# Reading the interface between a minibinder and a DUF538 family protein

The starting design is a 68-residue minibinder whose two helices, joined by a loop, lie against a DUF538 family protein from the Andropogoneae grasses. All structures and binding changes described here are predictions from a computational model, and none has been observed in an experiment.

Target sequence: MASSYYSLMLLLLLAATAVAEEAAAEASGGGGNATETSPPPPTAYEMLERYGFPRGILPAGVTGYELGADGAFEVYFPRACEFLLARTWLVRYEARVSGSVAAGSLTALRGISVKVLFLWLGVGEVDRAGETLSFYIGPVATSFPIDDFAESPRCRGYDAEAAASS

Starting binder sequence: STKGMSKKEKIIYYEIKSAIQNGELLIKMIEYLMKDKRDEITDEEFETLKKVKKEAEEAVKELKKMIQ

Helix 1 supplies most of the interface, covering a largely hydrophobic patch of target strands and loops. Binder N22 and L25 meet target W89, while binder M29 rests on target V116 and I137. Binder Y32 lies along target I137 through V140, and binder L33 meets target L119 and L121. On helix 2, binder E45, T48 and L49 gather around target F118, a loop residue, with binder V52 against target L117.

Each mutant carries one mutation in the binder and is compared with the baseline, the best design up to that point.

## Y32K

The Y32K mutant underperforms the starting design in silico by a wide margin. Tyrosine lies across target I137, G138, P139 and V140, but with lysine the binder can no longer be placed reliably. A flat ring suits the shallow surface of a glycine and proline turn, and a flexible, charged chain is probably a poor substitute. The baseline keeps Y32.

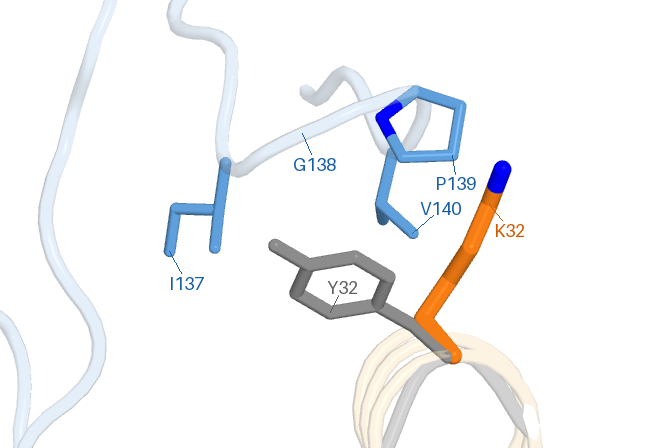
Y32K, overlaid on the earlier design's pose, with the old side chain in gray, the new one in orange and target I137, G138, P139 and V140 in blue. Each close-up shows one of several predicted models, with close polar atoms joined by dashes; the description keeps to bonds found in a majority of the models.

## D39K

Predicted affinity is essentially unchanged by D39K. The binder shifts on the target, but neither aspartate nor lysine makes a lasting contact from this helix 1 position. That may be why even a charge reversal is tolerated. The mutation is not kept.

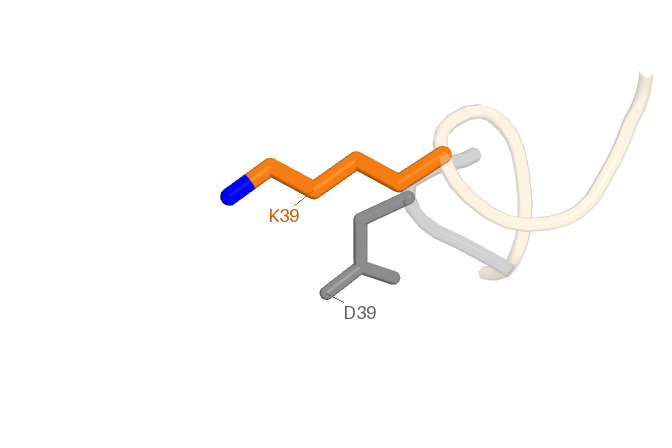
D39K, with no target residue near enough to be drawn.

## E45V

The calculation disfavors E45V. Glutamate on helix 2 leans against target F118, whereas the valine mutant has no dependable placement on the target. A charged residue can pack through its methylene groups, and valine may be too short to do the same job. Its β-branched shape is also less suited to a helix. Binder E45 stays.

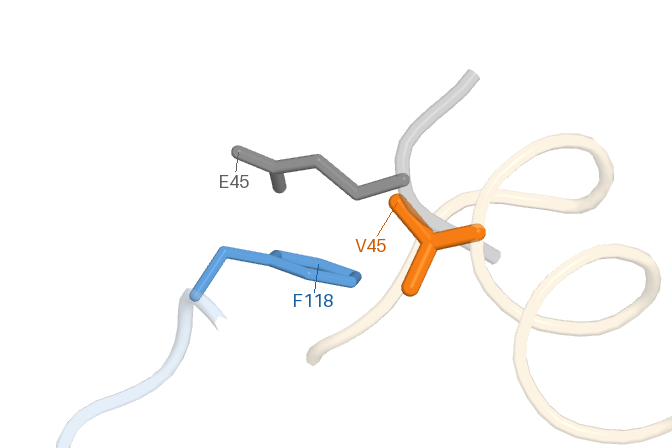
E45V beside target F118.

## Q21H

With Q21H, predicted affinity increases. Glutamine at this helix 1 position has no consistent partner on the target. Histidine hydrogen bonds to target T142 and to the backbone of target S143, and it rests against target F144.

The imidazole ring holds hydrogen-bonding atoms in a rigid, flat frame, which plausibly lets it engage both the polar groups and the aromatic side chain of this strand. Q21H enters the baseline.

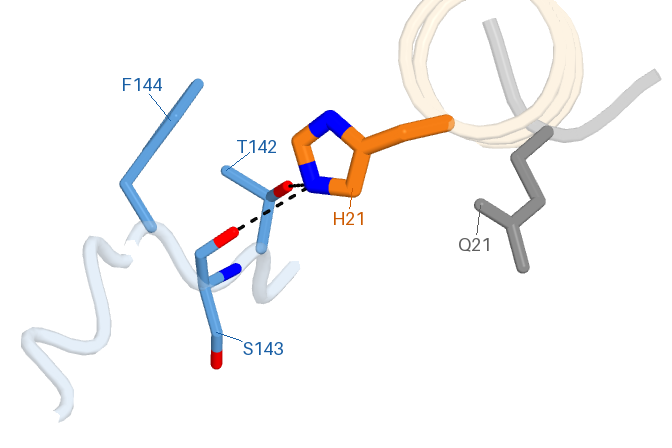
Q21H with target T142, S143 and F144.

## T48V

T48V performs on a par with the new baseline in silico. Threonine and valine are similar in shape, and both touch target F118 from helix 2. Exchanging the hydroxyl for a methyl group seems to matter little to that contact, so threonine remains.

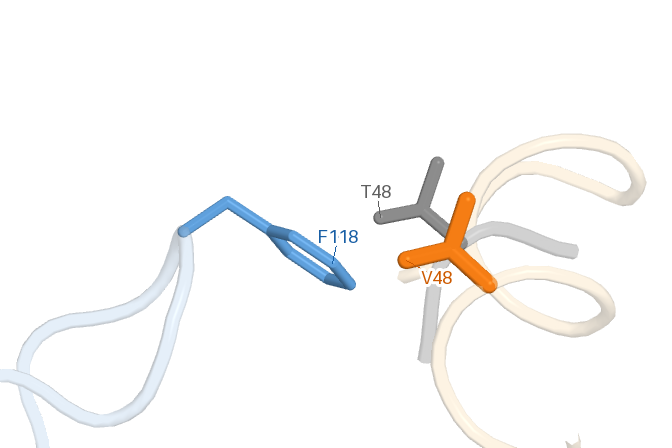
T48V next to target F118.

## M29L

The M29L mutant is expected to be a stronger binder. In the baseline, methionine reaches from helix 1 to target V116, I137 and V140. Leucine keeps these partners and adds target W89, while binder Y32 picks up a contact with target G138.

Both side chains are hydrophobic, so the difference is probably one of shape. Branched leucine may fill the space over the strands more snugly, and it has less flexibility to lose on burial. The baseline becomes Q21H/M29L.

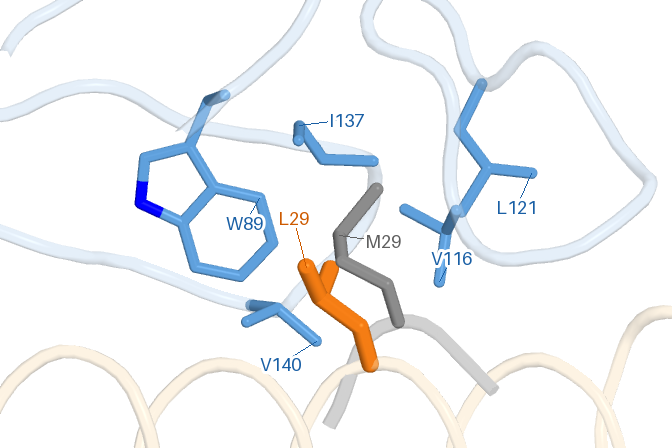
M29L among target W89, V116, L121, I137 and V140.

## L29F

Predicted affinity decreases with L29F. Phenylalanine retains all of leucine's partners and also reaches target L121, but binder Y32 loses its contact with target G138. The larger ring may crowd the site and disturb the packing nearby. Touching more of the target need not mean fitting it better, and leucine is retained.

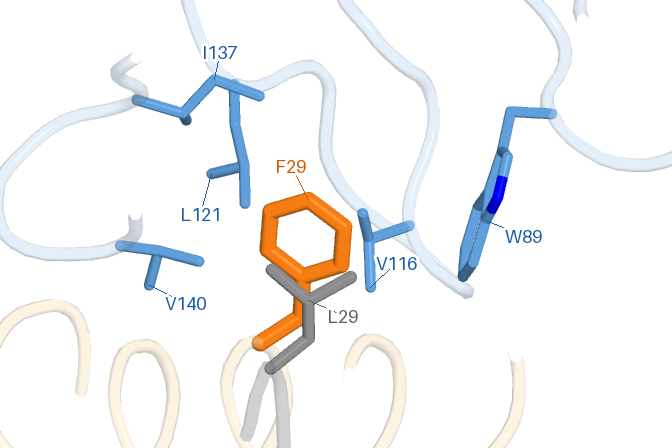
L29F surrounded by target W89, V116, L121, I137 and V140.

## A59W

The calculation is indifferent to A59W. Alanine on helix 2 makes no regular contact, while tryptophan extends to target M9 and L13. These residues lie near the target's N-terminus, outside the main patch, and covering them brings no evident benefit. The baseline keeps alanine.

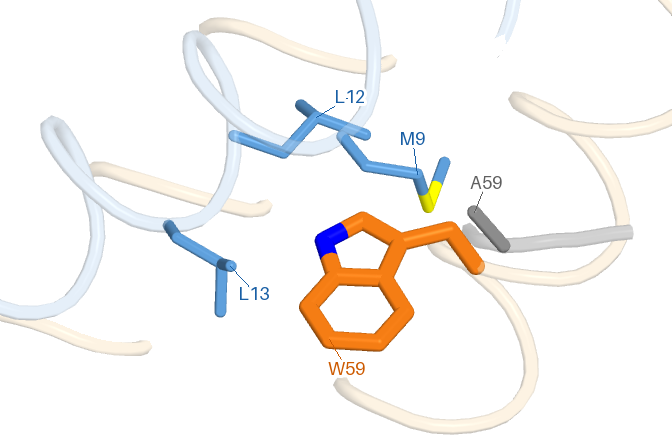
A59W with target M9, L12 and L13.

## E40M

E40M leaves predicted affinity about where it was. At the end of helix 1, glutamate only grazes target L119, and methionine does the same. A more hydrophobic side chain presumably offers little if it does not settle against its neighbor. The mutation is set aside.

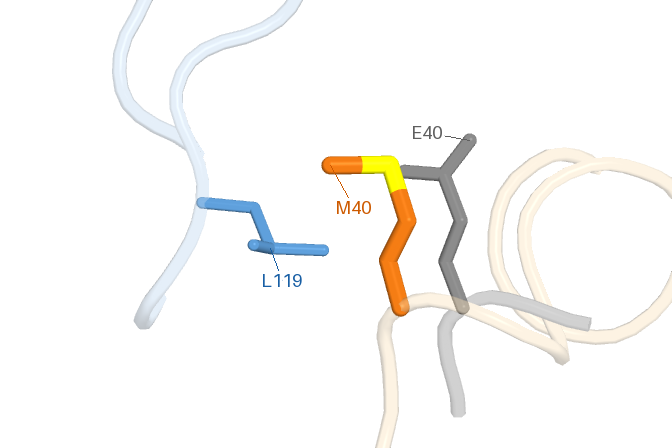
E40M near target L119.

## D36A

The D36A mutant is expected to bind about as well as the baseline. Aspartate on helix 1 brushes target P139, and the shorter alanine has no persistent contact. So light a touch appears to be dispensable, but with nothing gained, binder D36 stays.

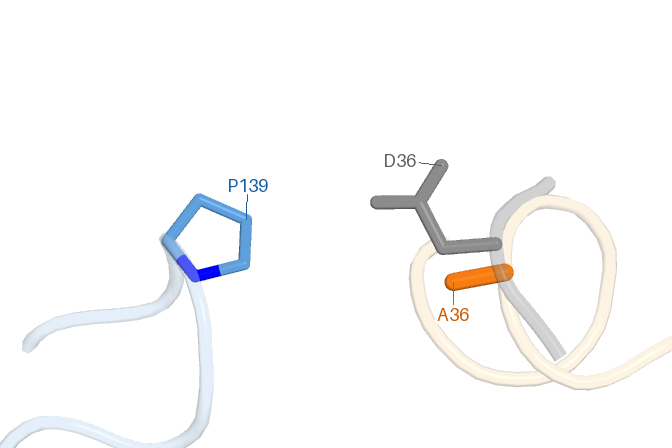
D36A near target P139.

## E55I

E55I underperforms in silico. Glutamate at this helix 2 position has no stable contact with the target, whereas isoleucine meets target Y5 and M9. The added contacts do not explain the decline. One possibility is that losing the acidic side chain costs more than this packing returns. The mutation is dropped.

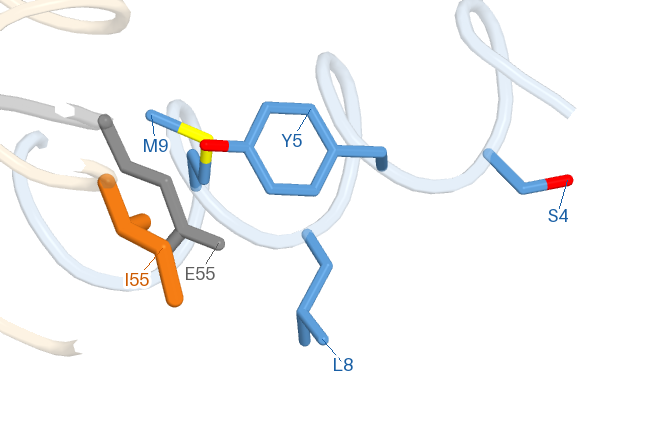
E55I with target S4, Y5, L8 and M9.

## E55Y

Predicted affinity decreases sharply with E55Y. Neither glutamate nor tyrosine holds a contact with the target, so the contacts cannot account for so large a loss. Like isoleucine, tyrosine removes a negative charge, which may be part of the cause. Glutamate is kept.

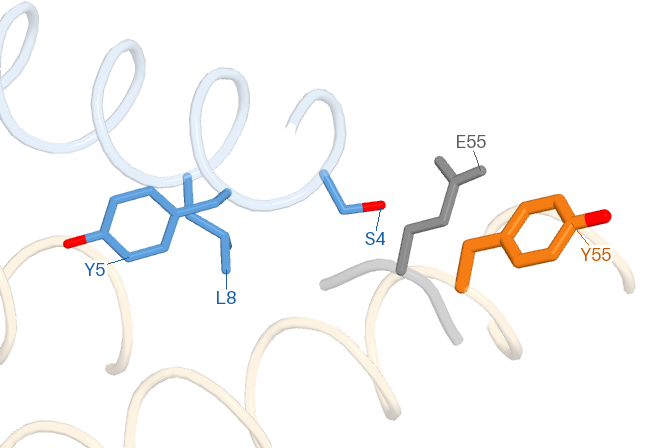
E55Y with target S4, Y5 and L8.

## K51F

The K51F mutant is expected to be a weaker binder. Lysine on helix 2 has no settled partner, while phenylalanine lies against target S3 and Y6. Elsewhere, binder E55 gains a hydrogen bond to target S7 and binder A59 meets target L11, but binder Y32 loses target G138.

Contacts with the target's N-terminal segment may come at the expense of the fit on the main patch. The baseline retains K51.

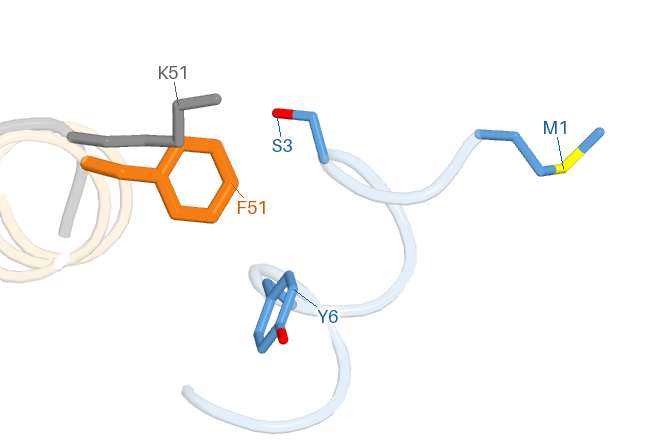
K51F with target M1, S3 and Y6.

## E55D

E55D is neither favored nor disfavored by the calculation. Aspartate, like glutamate, makes no sustained contact, and binder Y32 loses its touch on target G138 without a clear penalty. That contact alone is therefore a poor guide to outcome. Aspartate preserves the charge that isoleucine and tyrosine remove, which suggests that acidity matters here more than length. The baseline is unchanged.

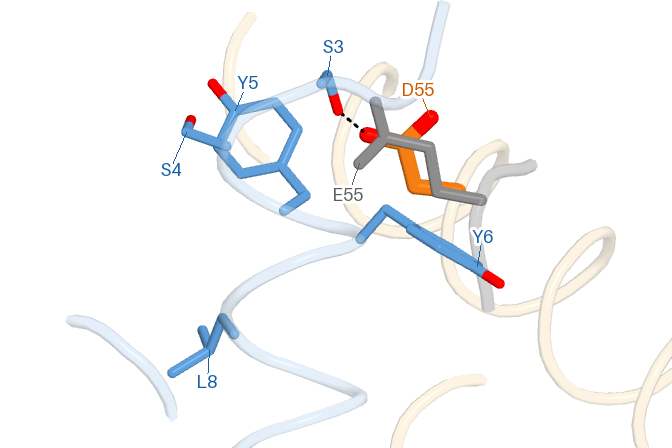
E55D with target S3, S4, Y5, Y6 and L8.

## E55K

Reversing the charge with E55K decreases predicted affinity. Lysine makes only glancing contact with target S4, where glutamate has no steady partner. Hydrophobic, aromatic and basic replacements all fare worse, and only the acidic one holds level. This points to a preference for negative charge, perhaps through longer-range electrostatics or stabilization of the binder's own lysine-rich helices. Binder E55 remains.

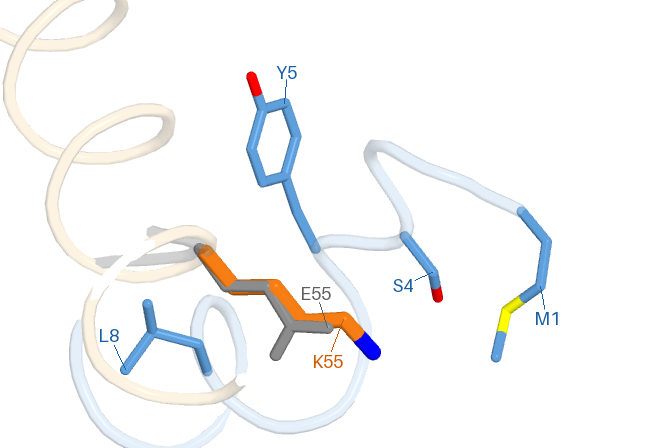
E55K with target M1, S4, Y5 and L8.

## D36S

In silico, D36S roughly matches the baseline. Serine gives up aspartate's faint contact with target P139, and binder Y32 no longer touches target G138. Together with the alanine mutant, this suggests that the side chain at binder position 36 contributes little. The mutation is not carried forward.

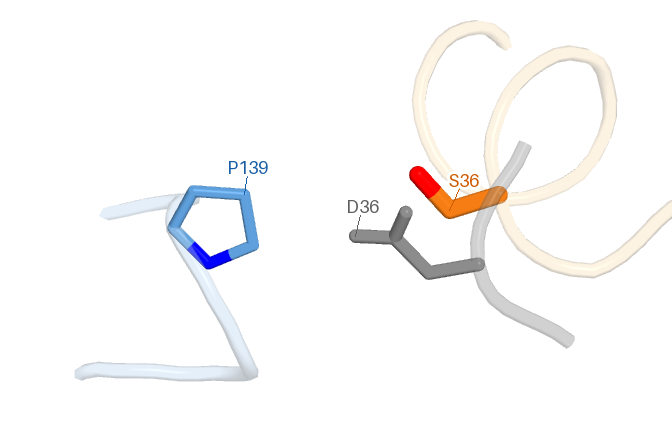
D36S near target P139.

## L49Y

The L49Y mutant outperforms the baseline in silico. Leucine on helix 2 touches only target F118. Tyrosine lies against target V116, L117 and F118 and hydrogen bonds to the backbone of target V116, F118 and L119. The surrounding interface adjusts too: binder L29 and K37 gain contact with target L121 and binder E40 settles onto target L119, while binder I30 loses target L117.

Loops often expose backbone groups that lack hydrogen-bond partners. Tyrosine probably suits this one because its ring preserves hydrophobic packing while its hydroxyl reaches those groups. L49Y joins Q21H/M29L in the baseline.

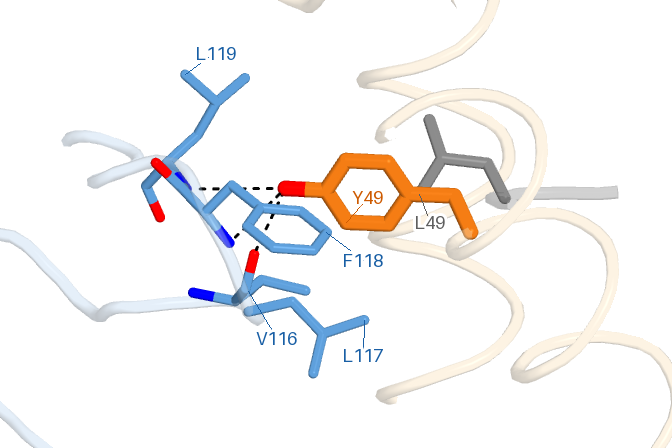
L49Y with target V116, L117, F118 and L119.

## Y32R

Y32R is disfavored by the calculation. In this baseline, tyrosine contacts target L121, G138, P139 and V140, of which arginine keeps only P139 and V140. As with lysine, a long, positively charged chain seems unable to replace the aromatic ring. The penalty is smaller than for Y32K, but the baselines differ, so the two are not directly comparable. Tyrosine stays.

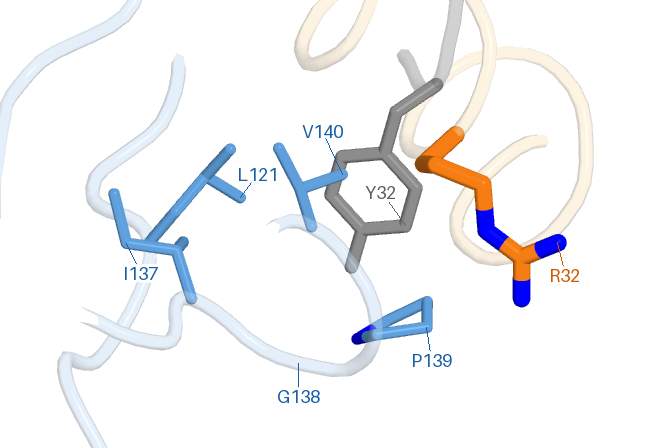
Y32R with target L121, I137, G138, P139 and V140.

## Q21H/M29L/L49Y

The best design of the series carries Q21H/M29L/L49Y. It is expected to be a much stronger binder than the starting design, and its interface is predicted with confidence.

Final binder sequence: STKGMSKKEKIIYYEIKSAIHNGELLIKLIEYLMKDKRDEITDEEFETYKKVKKEAEEAVKELKKMIQ

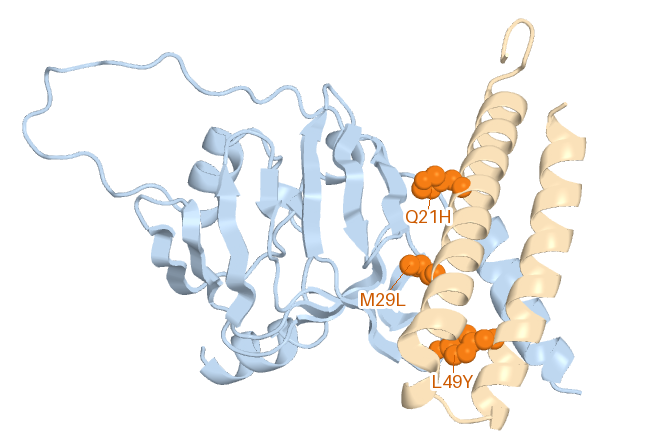
The whole final complex, with the target in pale blue, the binder in pale orange and the Q21H/M29L/L49Y side chains as orange spheres.

## What this target wants from a binder

The predictions favor a helix that lays well-fitted hydrophobic side chains across target W89, V116, L121, I137 and V140. Binder L25, L26, L29 and L33 fill this role, with leucine preferred to both methionine and phenylalanine at position 29. Binder position 32 does best with tyrosine against the target's G138 and P139 turn, where lysine and arginine are disfavored.

Around this core, the calculation rewards rings that can both pack and hydrogen bond. Histidine at binder position 21 engages the target strand from T142 to F144, and tyrosine at binder position 49 engages the backbone around the target's L117 and F118 loop. Binder E45, T48 and V52 help enclose that loop, with valine tolerated at position 48 but disfavored at 45.

The predictions also favor an acidic residue at binder position 55, although it has no steady partner on the target. They argue against adding hydrophobic bulk at binder positions 51, 55 or 59 to reach the target's N-terminal segment, which is neutral at best. Binder positions 36, 39 and 40 tolerate the mutations tried, with no gain in predicted affinity.